A glutamate, flanked by two other acidic residues, sits on a loop of our target, a putative DNA-binding protein from Hyphomicrobiales. The starting antibody Fv meets it with a tyrosine and two arginines, and also reaches a second loop and an acidic helix.

Target sequence: MTNKLAFKNLVLHTEKASDLLTAMANEKRLQILCALSDEELSVSRLADKVELSQSALSQHLAKLRALKLVSTRRDAQMIYYSVDSPMIEPVLDALNLVFTQHEAPGVVYKNK

Starting binder: VH: QITLKESGPTLVKPTQTLTLTCTFSGFPSSTDAISASWIRQPPGKALEWLASIYKDDRKRYNPSLKSRLTVTKDTSKNQVVLTMTNMDPVDTATYYCARLKRRRLEYWGQGTLVTVSS VL: DIQMTQSPSSLSTSVGDRVTITCRASQDVSYKLAWYQQKPGKAPKLLIYDAFTLQSGVASRFSGSGSGTDFTFTISSLQPEDVATYFCQQGRRSILTFGQGTKLEIK

The two are predicted to dock like this:
């Protein structure tokens, strides 16, 4: 059945895809994932980058950890976060492409 | 398409400072968005990562070489510059710059052979 | 300091054969592993990143698998132009380290 549908690999994994998208469906969590895509960051540096208190950041990180989208590493007294799922980068790239091609309301679509 | 080219001296005497420049071209957007790495390869030997500079100007260095390395970015010229002090004959290698994307080296320059000898 | 060990160090096989190269990390690198091809006198070329993702423009006969510490690179049917040295590279931390390489030849 699934071999005859468009996007056959997605159709096989819709529950996991839904969980992934639900975890990413928040402005601050998208910013967190973007910030962590290049390099691991300490909690304090990540909080500064996304302009959150450390307590608000911890709540978002807990949601991302629950789906194993991020992981931690300890180095002495410092805790570092990094992206820990190969699913994150392709989704972020797709979103980035969409907003490169489909600019904000009031701006005509252009290919520059 | 992104292209990279290394430039700088091909012969350096022991104790001198090596300065290499990587020039980027073919970017669809601002060069501020570029992360880059420097890698070297002694003749017939493995690749060795030297340094990375990220789009937000963070820098990382190979711990065994950290005291000798400096990496900087000149966004007005689309350039990344590596400086390596106190060169020694064991530093003879081909030096590459590469576009760093999410901890992988997506596009590489052709490399420049730097020979260190008296 | 994550060390990468490749196996074998060299390999000689025939056109059309399946080629397998392995890479072992001294510490868990999750999926953060890339494979490069380097032909003599040329710069390395990225083939695979994130353990299994094929770089754009790379032939589909190349593939990768694994996670954690054990990774495999496969050429499903060796072609003459695949004669090269192949390197793995970990990117789990900001420090990048490379395997020592596997030299692939055609016998």
């Amino acid at each position: 059945m699934t071999n005859k549908l468009a996007f056959k690999n997605l159709v096989l994994h819709t529950e996991k895809a839904s969980d992934l998208l639900t975890a990413m469906a928040n402005e601050k969590r998208l910013q967190i994932l973007c910030a962590l895509s290049d390099e691991e960051l300490s909690v304090s540096r990540l909080a500064d980058k996304v302009e959150l208190s450390q307590s608000a950041l911890s709540q978002h990180l807990a949601k991302l950890r629950a789906l194993k989208l991020v992981s931690t590493r300890r180095d002495a007294q410092m805790i570092y976060y990094s992206v820990d799922s190969p699913m994150i980068e392709p989704v972020l790239d797709a979103l980035n492409l969409v907003f490169t091609q489909h600019e904000a309301p009031g701006v005509v679509y252009k290919n520059k | 398409q992104i292209t990279l080219k290394e430039s700088g001296p091909t012969l350096v005497k022991p104790t001198q400072t090596l300065t290499l420049t990587c020039t980027f071209s073919g970017f669809p957007s601002s060069t501020d968005a570029i992360s880059a790495s420097w890698i070297r390869q002694p003749p017939g030997k493995a690749l060795e990562w030297l340094a990375s500079i990220y789009k937000d100007d963070r820098k990382r260095y190979n711990p065994s070489l950290k005291s000798r390395l400096t990496v900087t970015k000149d966004t007005s010229k689309n350039q990344v510059v590596l400086t390596m002090t106190n060169m020694d004959p064991v530093d003879t290698a081909t030096y590459y710059c590469a576009r760093l994307k999410r901890r992988r080296l997506e596009y590489w320059g052709q490399g420049t052979l730097v020979t260190v000898s008296s | 300091d994550i060390q990468m060990t490749q196996s074998p160090s060299s390999l000689s096989t025939s056109v059309g054969d399946r080629v397998t190269i392995t890479c072992r990390a001294s510490q868990d690198v999750s999926y953060k592993l890339a494979w490069y091809q380097q032909k003599p006198g040329k710069a390395p070329k990225l083939l695979i990143y994130d353990a299994f993702t094929l770089q754009s423009g790379v032939a589909s006969r190349f593939s990768g698998s694994g996670s954690g510490t054990d990774f495999t690179f496969t050429i499903s049917s060796l072609q003459p132009e695949d004669v090269a040295t192949y390197f793995c590279q970990q990117g789990r931390r900001s420090i990048l380290t490379f395997g020592q390489g596997t030299k692939l030849e055609i016998k």

Binder residues carry HC or LC for heavy or light chain, and unprefixed residues are the target's. Numbering is sequential along each chain. Every structure and outcome here is a model's prediction, untested at the bench.

## HC R58N

Does HC R58N bind more tightly or more loosely than the start? More tightly, the model predicts. In CDR-H2, HC Arg58 forms a salt bridge with that central glutamate, Glu39. Asparagine hydrogen-bonds to it instead and rests against Arg45, so a neutral amide may suit a spot between opposite charges. This mutant becomes the incumbent, the design we build on.

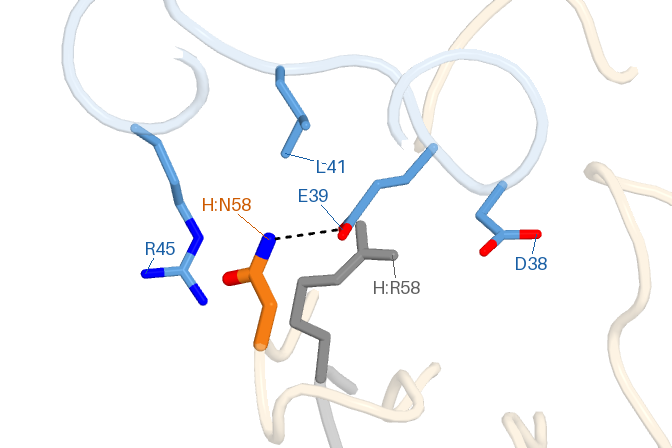
HC R58N near Glu39 and Arg45, with the old side chain gray, the new one orange and target residues blue. Each close-up shows one of several predicted models, with close polar atoms joined by dashes; the text goes by what most predictions agree on, which may be fewer bonds.

## HC R103Y with LC R92L

Does binding get better or worse with HC R103Y and LC R92L? Worse, by prediction. HC Arg103 in CDR-H3 grazes the Glu39 region, while LC Arg92 in CDR-L3 bonds to Ser71 and pairs with Asp84. Neither replacement holds a contact, and the binder shifts. We keep the incumbent.

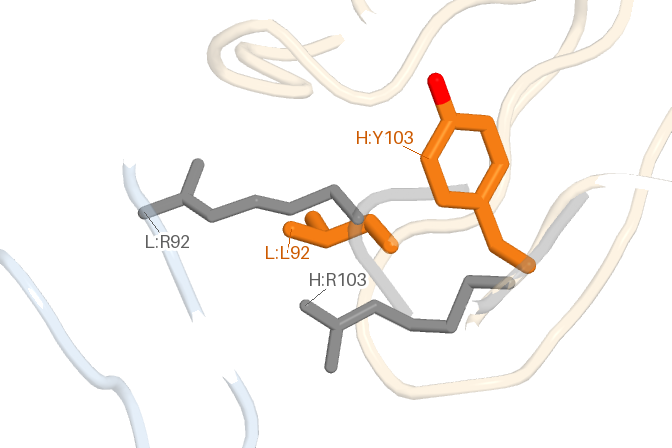
HC R103Y and LC R92L, with the old binder overlaid on the new pose.

## LC S30D

Would we regret ordering LC S30D? Probably, since predicted binding is far worse. LC Ser30 in CDR-L1 hydrogen-bonds to Asp84, and aspartate would plausibly repel that partner. The model cannot place this mutant reliably, so repulsion remains an inference.

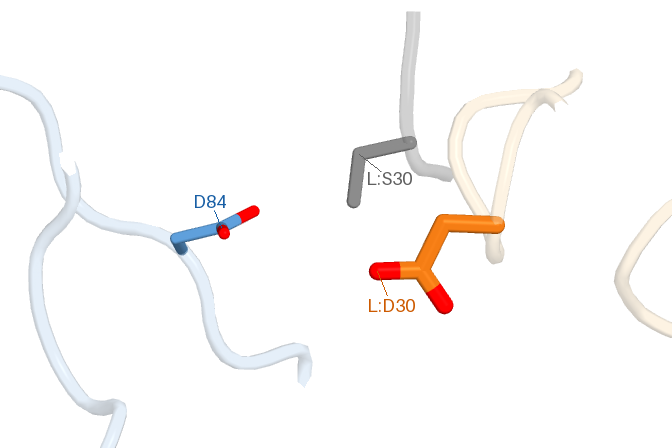
LC S30D beside target Asp84.

## LC I95E

What does LC I95E do to affinity? It raises it, in the model. LC Ile95 in CDR-L3 has no lasting contact, and glutamate lands near Glu40, seemingly an unfavorable neighbor. However, the backbone of LC Ser94 gains a hydrogen bond to Glu40, which may outweigh the repulsion. We carry this mutation forward.

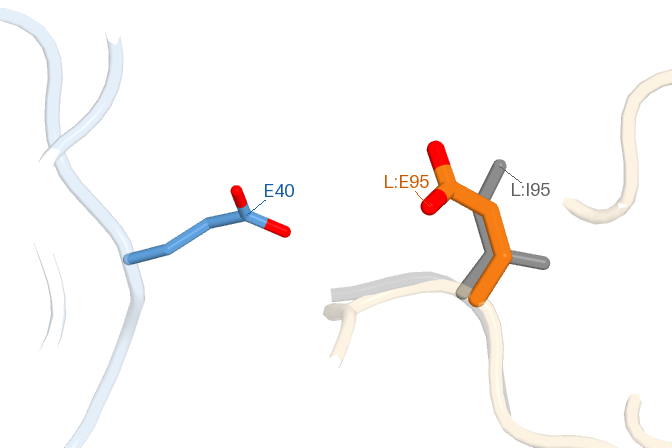
LC I95E beside target Glu40.

## HC R103V with LC E95K

Is binding tighter or looser with HC R103V and LC E95K? Much looser, as computed. Neither new side chain engages the target, and the binder moves, breaking the salt bridges from HC Arg102 to Asp93 and LC Arg92 to Asp84. Either mutation could be responsible.

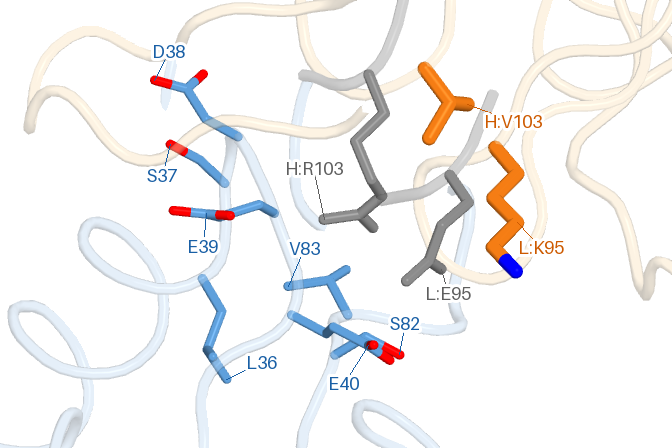
HC R103V and LC E95K, with target Leu36 through Glu40, Ser82 and Val83.

## HC R103Y

Is HC R103Y alone better or worse? Far worse, the prediction says. The arginine only brushes Leu36 through Glu40, Ser82 and Val83, yet its replacement shifts the binder. Tyrosine finds no stable partner, and HC Arg102 loses Asp93. Even a position with faint contacts can apparently influence how the whole antibody sits.

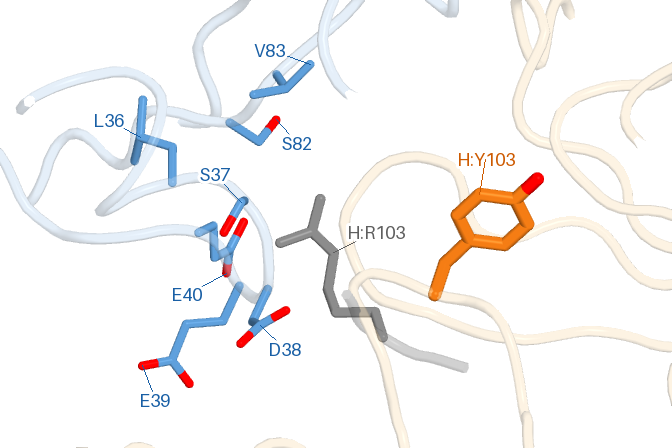
HC R103Y with target Leu36 through Glu40, Ser82 and Val83.

## LC S94K

Would LC S94K be an order to regret? Very likely, as modelled binding falls sharply. LC Ser94 bonds to Glu40 through its backbone, and the lysine mutant yields no trustworthy placement. A long side chain may not fit here, however inviting the nearby acids look.

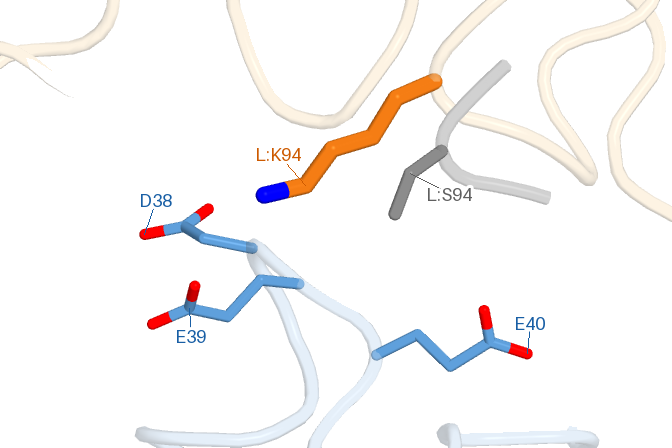
LC S94K with target Asp38, Glu39 and Glu40.

## HC D56Q with LC S30I

What do HC D56Q and LC S30I do to affinity? They are predicted to lower it. HC Asp56 in CDR-H2 forms salt bridges with Arg45 and Lys49, whereas glutamine merely leans on Lys49. Isoleucine likewise touches Asp84 without the serine's hydrogen bond. Both trade polar bonds for packing, and either trade may be costly.

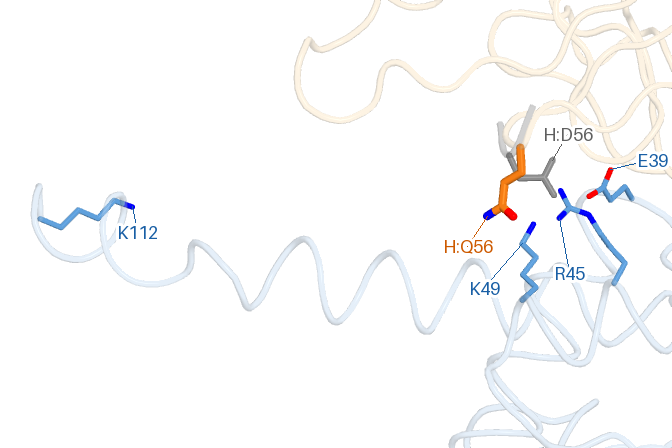
HC D56Q with target Glu39, Arg45 and Lys49.

## HC K101Y with HC R103F

Do HC K101Y and HC R103F tighten or loosen binding? They tighten it, according to the model. Phenylalanine lies against Asp38, Glu39 and Glu40, which arginine only skimmed. HC Tyr101 lightly touches Asp38, Glu89 and Asp93, where lysine had no regular partner. Elsewhere, LC Lys32 gains a hydrogen bond to the Val83 backbone, and LC Glu95 pairs with Arg73.

Why should phenylalanine fare differently from tyrosine at HC 103? Perhaps the hydroxyl is hard to accommodate, or perhaps HC Tyr101 changes how the loop sits. We cannot separate the two mutations, and both enter the incumbent.

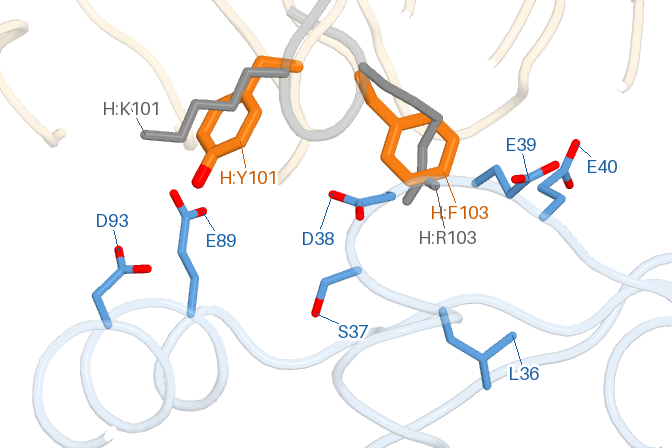
HC K101Y and HC R103F with target Asp38, Glu39, Glu40, Glu89 and Asp93.

## LC R92E

Does binding strengthen or weaken with LC R92E? It most likely weakens, the model predicts. Reversing the charge removes the salt bridge to Asp84, and the glutamate finds nothing in its place. HC Phe103 also comes away from Asp38 and Glu39.

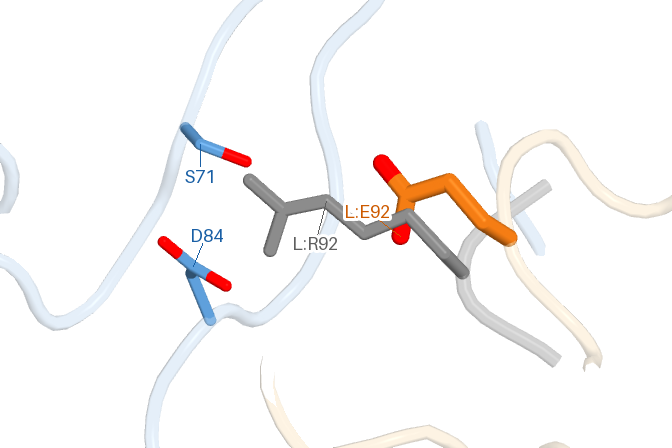
LC R92E with target Ser71 and Asp84.

## HC R102W

Would we regret HC R102W? Not really, because predicted binding is about the same. Arginine's salt bridges to Glu89 and Asp93 give way to tryptophan's packing against Ser37, Val83, Ile88, Glu89 and Leu92, plus a backbone hydrogen bond to Asp38. Broad packing seems to compensate for the lost charge. The incumbent stays.

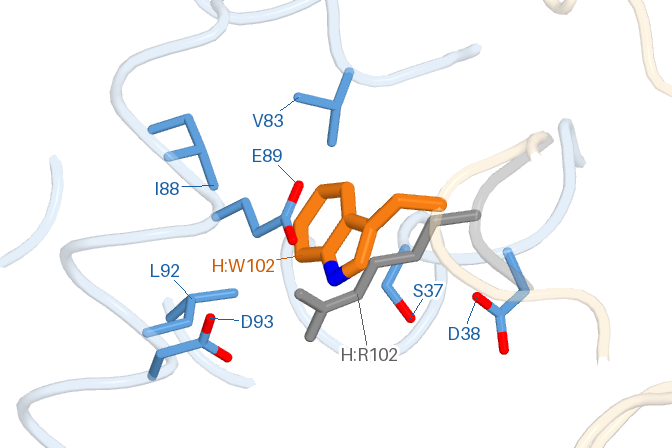
HC R102W with target Ser37, Val83, Ile88, Glu89, Leu92 and Asp93.

## LC Y49R

How does LC Y49R affect affinity? Computed affinity holds steady. This framework tyrosine scarcely reaches Glu89, and arginine forms no lasting contact despite its complementary charge. The position looks peripheral, and we retain tyrosine.

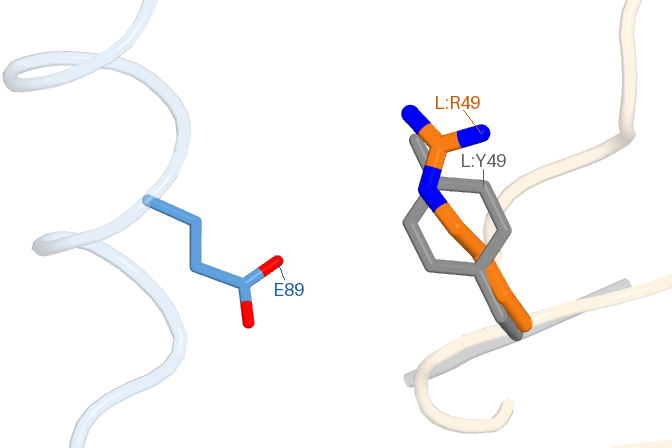
LC Y49R with target Glu89.

## HC D56E with HC R104N

Does the mutant with HC D56E and HC R104N hold more tightly or more loosely? More loosely, by prediction. The longer acid keeps the salt bridge to Lys49 but loses Arg45, while asparagine gives up HC Arg104's pairing with Glu89. Either loss could explain the decline.

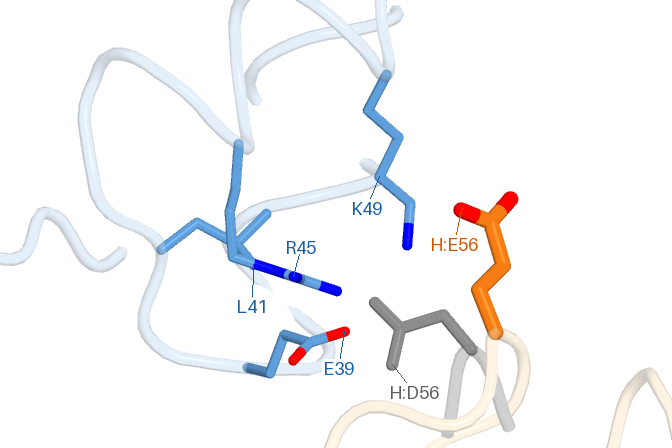
HC D56E with target Glu39, Arg45 and Lys49.

## LC D50Y

Does binding improve or decline with LC D50Y? It declines, in the model. LC Asp50 in CDR-L2 sits near the like-charged Glu89, and tyrosine replaces that with packing against Pro86 and Glu89. This looks helpful locally, but LC Ser30 loses its hydrogen bond to Asp84, and HC Phe103 leaves Asp38 and Glu39. The added bulk may unsettle the wider interface.

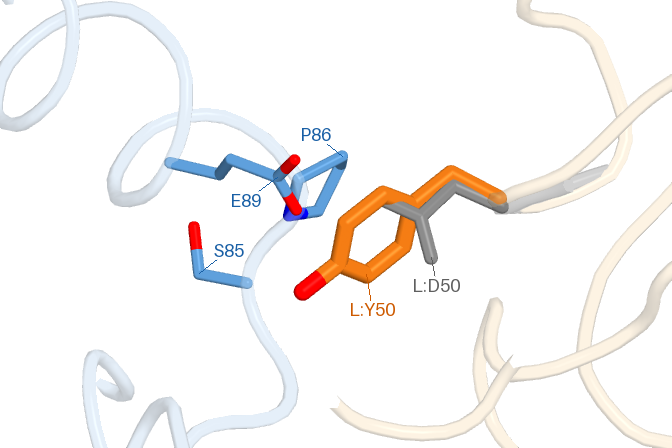
LC D50Y with target Ser85, Pro86 and Glu89.

## LC Y31F

Would we be sorry to order LC Y31F? Not especially, as modelled binding hardly changes. Both rings cover Asp84, Ser85 and Pro86, so the tyrosine's hydrogen bond to the Ser85 backbone appears dispensable. The incumbent keeps tyrosine.

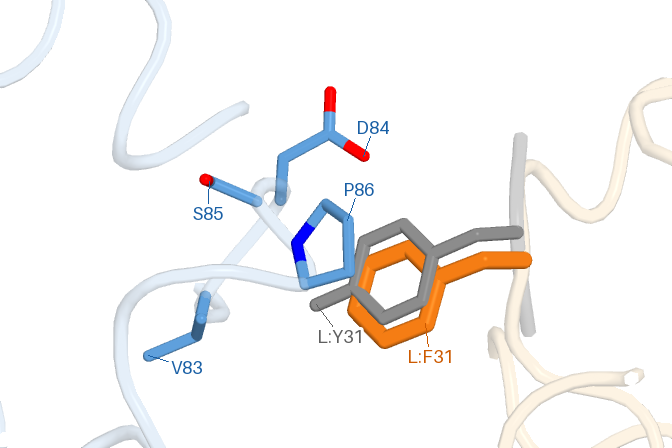
LC Y31F with target Val83 through Pro86.

## LC K32V

What happens to affinity with LC K32V? The predicted affinity drops. Lysine stretches from CDR-L1 to hydrogen-bond with the Val83 backbone, which short, nonpolar valine cannot do. HC Arg60 also loses its salt bridge to Glu40, and LC Ser94 its hydrogen bonds there.

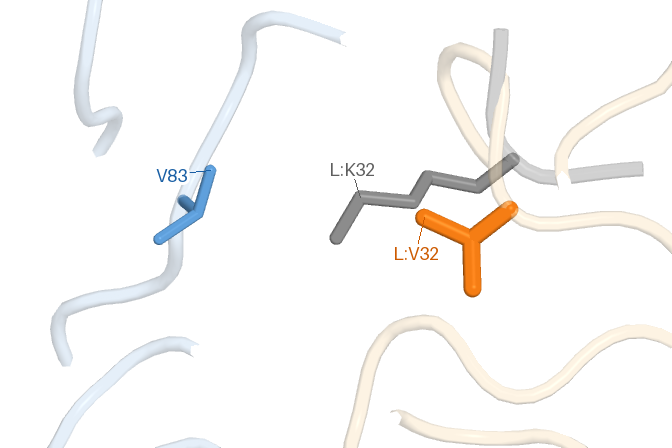
LC K32V with target Val83.

## HC R102Q

Does HC R102Q bind more tightly or more loosely than the incumbent? More loosely, as modelled. Glutamine touches Ser37 and Glu89 but forfeits the salt bridges to Glu89 and Asp93. Unlike tryptophan, it probably offers too little surface to make up the difference.

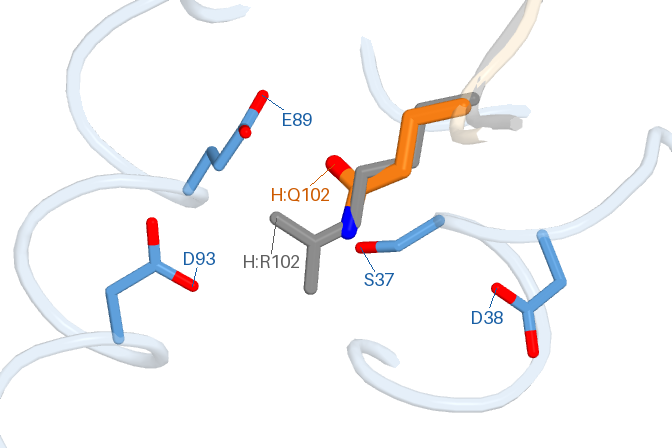
HC R102Q with target Ser37, Glu89 and Asp93.

## HC N58L with LC E95L

Do HC N58L and LC E95L improve or worsen binding? They worsen it greatly, the model predicts. HC Leu58 cannot hydrogen-bond to Glu39 and only grazes the surface, while LC Leu95 loses the salt bridge to Arg73. LC Ser94 also releases Glu40. Polar groups seem to matter at one or both positions.

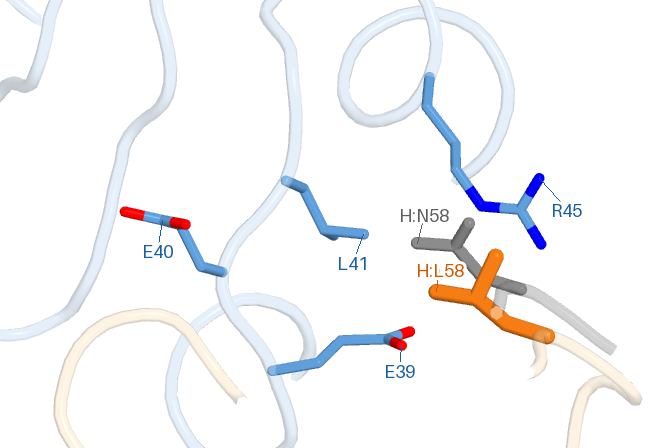
HC N58L with target Glu39, Glu40, Leu41 and Arg45.

## What the target asks of a binder

The best design in the series carries HC R58N, HC K101Y, HC R103F and LC I95E. It is predicted to bind far better than the start, with a confidently modelled interface.

Final binder: VH: QITLKESGPTLVKPTQTLTLTCTFSGFPSSTDAISASWIRQPPGKALEWLASIYKDDNKRYNPSLKSRLTVTKDTSKNQVVLTMTNMDPVDTATYYCARLYRFRLEYWGQGTLVTVSS VL: DIQMTQSPSSLSTSVGDRVTITCRASQDVSYKLAWYQQKPGKAPKLLIYDAFTLQSGVASRFSGSGSGTDFTFTISSLQPEDVATYFCQQGRRSELTFGQGTKLEIK

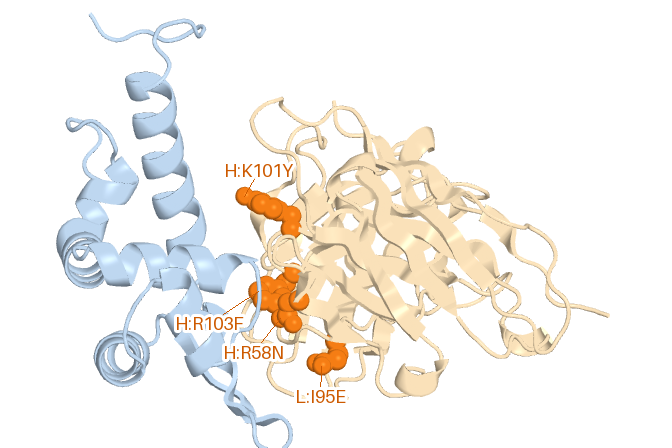
The final complex, with the target pale blue, the binder pale orange and side chains that differ from the start as orange spheres.

So what do the predictions favor? Around Glu39 and Glu40, they favor a neutral amide at HC 58, serine at LC 94, glutamate at LC 95, and phenylalanine at HC 103 together with tyrosine at HC 101. Aspartate at HC 56 complements Arg45 and Lys49, though no mutant isolates its contribution.

Along Val83 to Pro86, they favor serine at LC 30, an aromatic ring at LC 31, lysine at LC 32 and arginine at LC 92. At the helix bearing Glu89 and Asp93, HC 102 can offer either arginine's charge or tryptophan's broad surface, with HC Arg104 pairing alongside.

The predictions argue against acids facing Asp84, lysine at LC 94, glutamine at HC 102, and tyrosine at LC 50 or, on its own, at HC 103. Acidic as this site is, they give no general reward for positive charge, and favor it where it reaches a specific partner.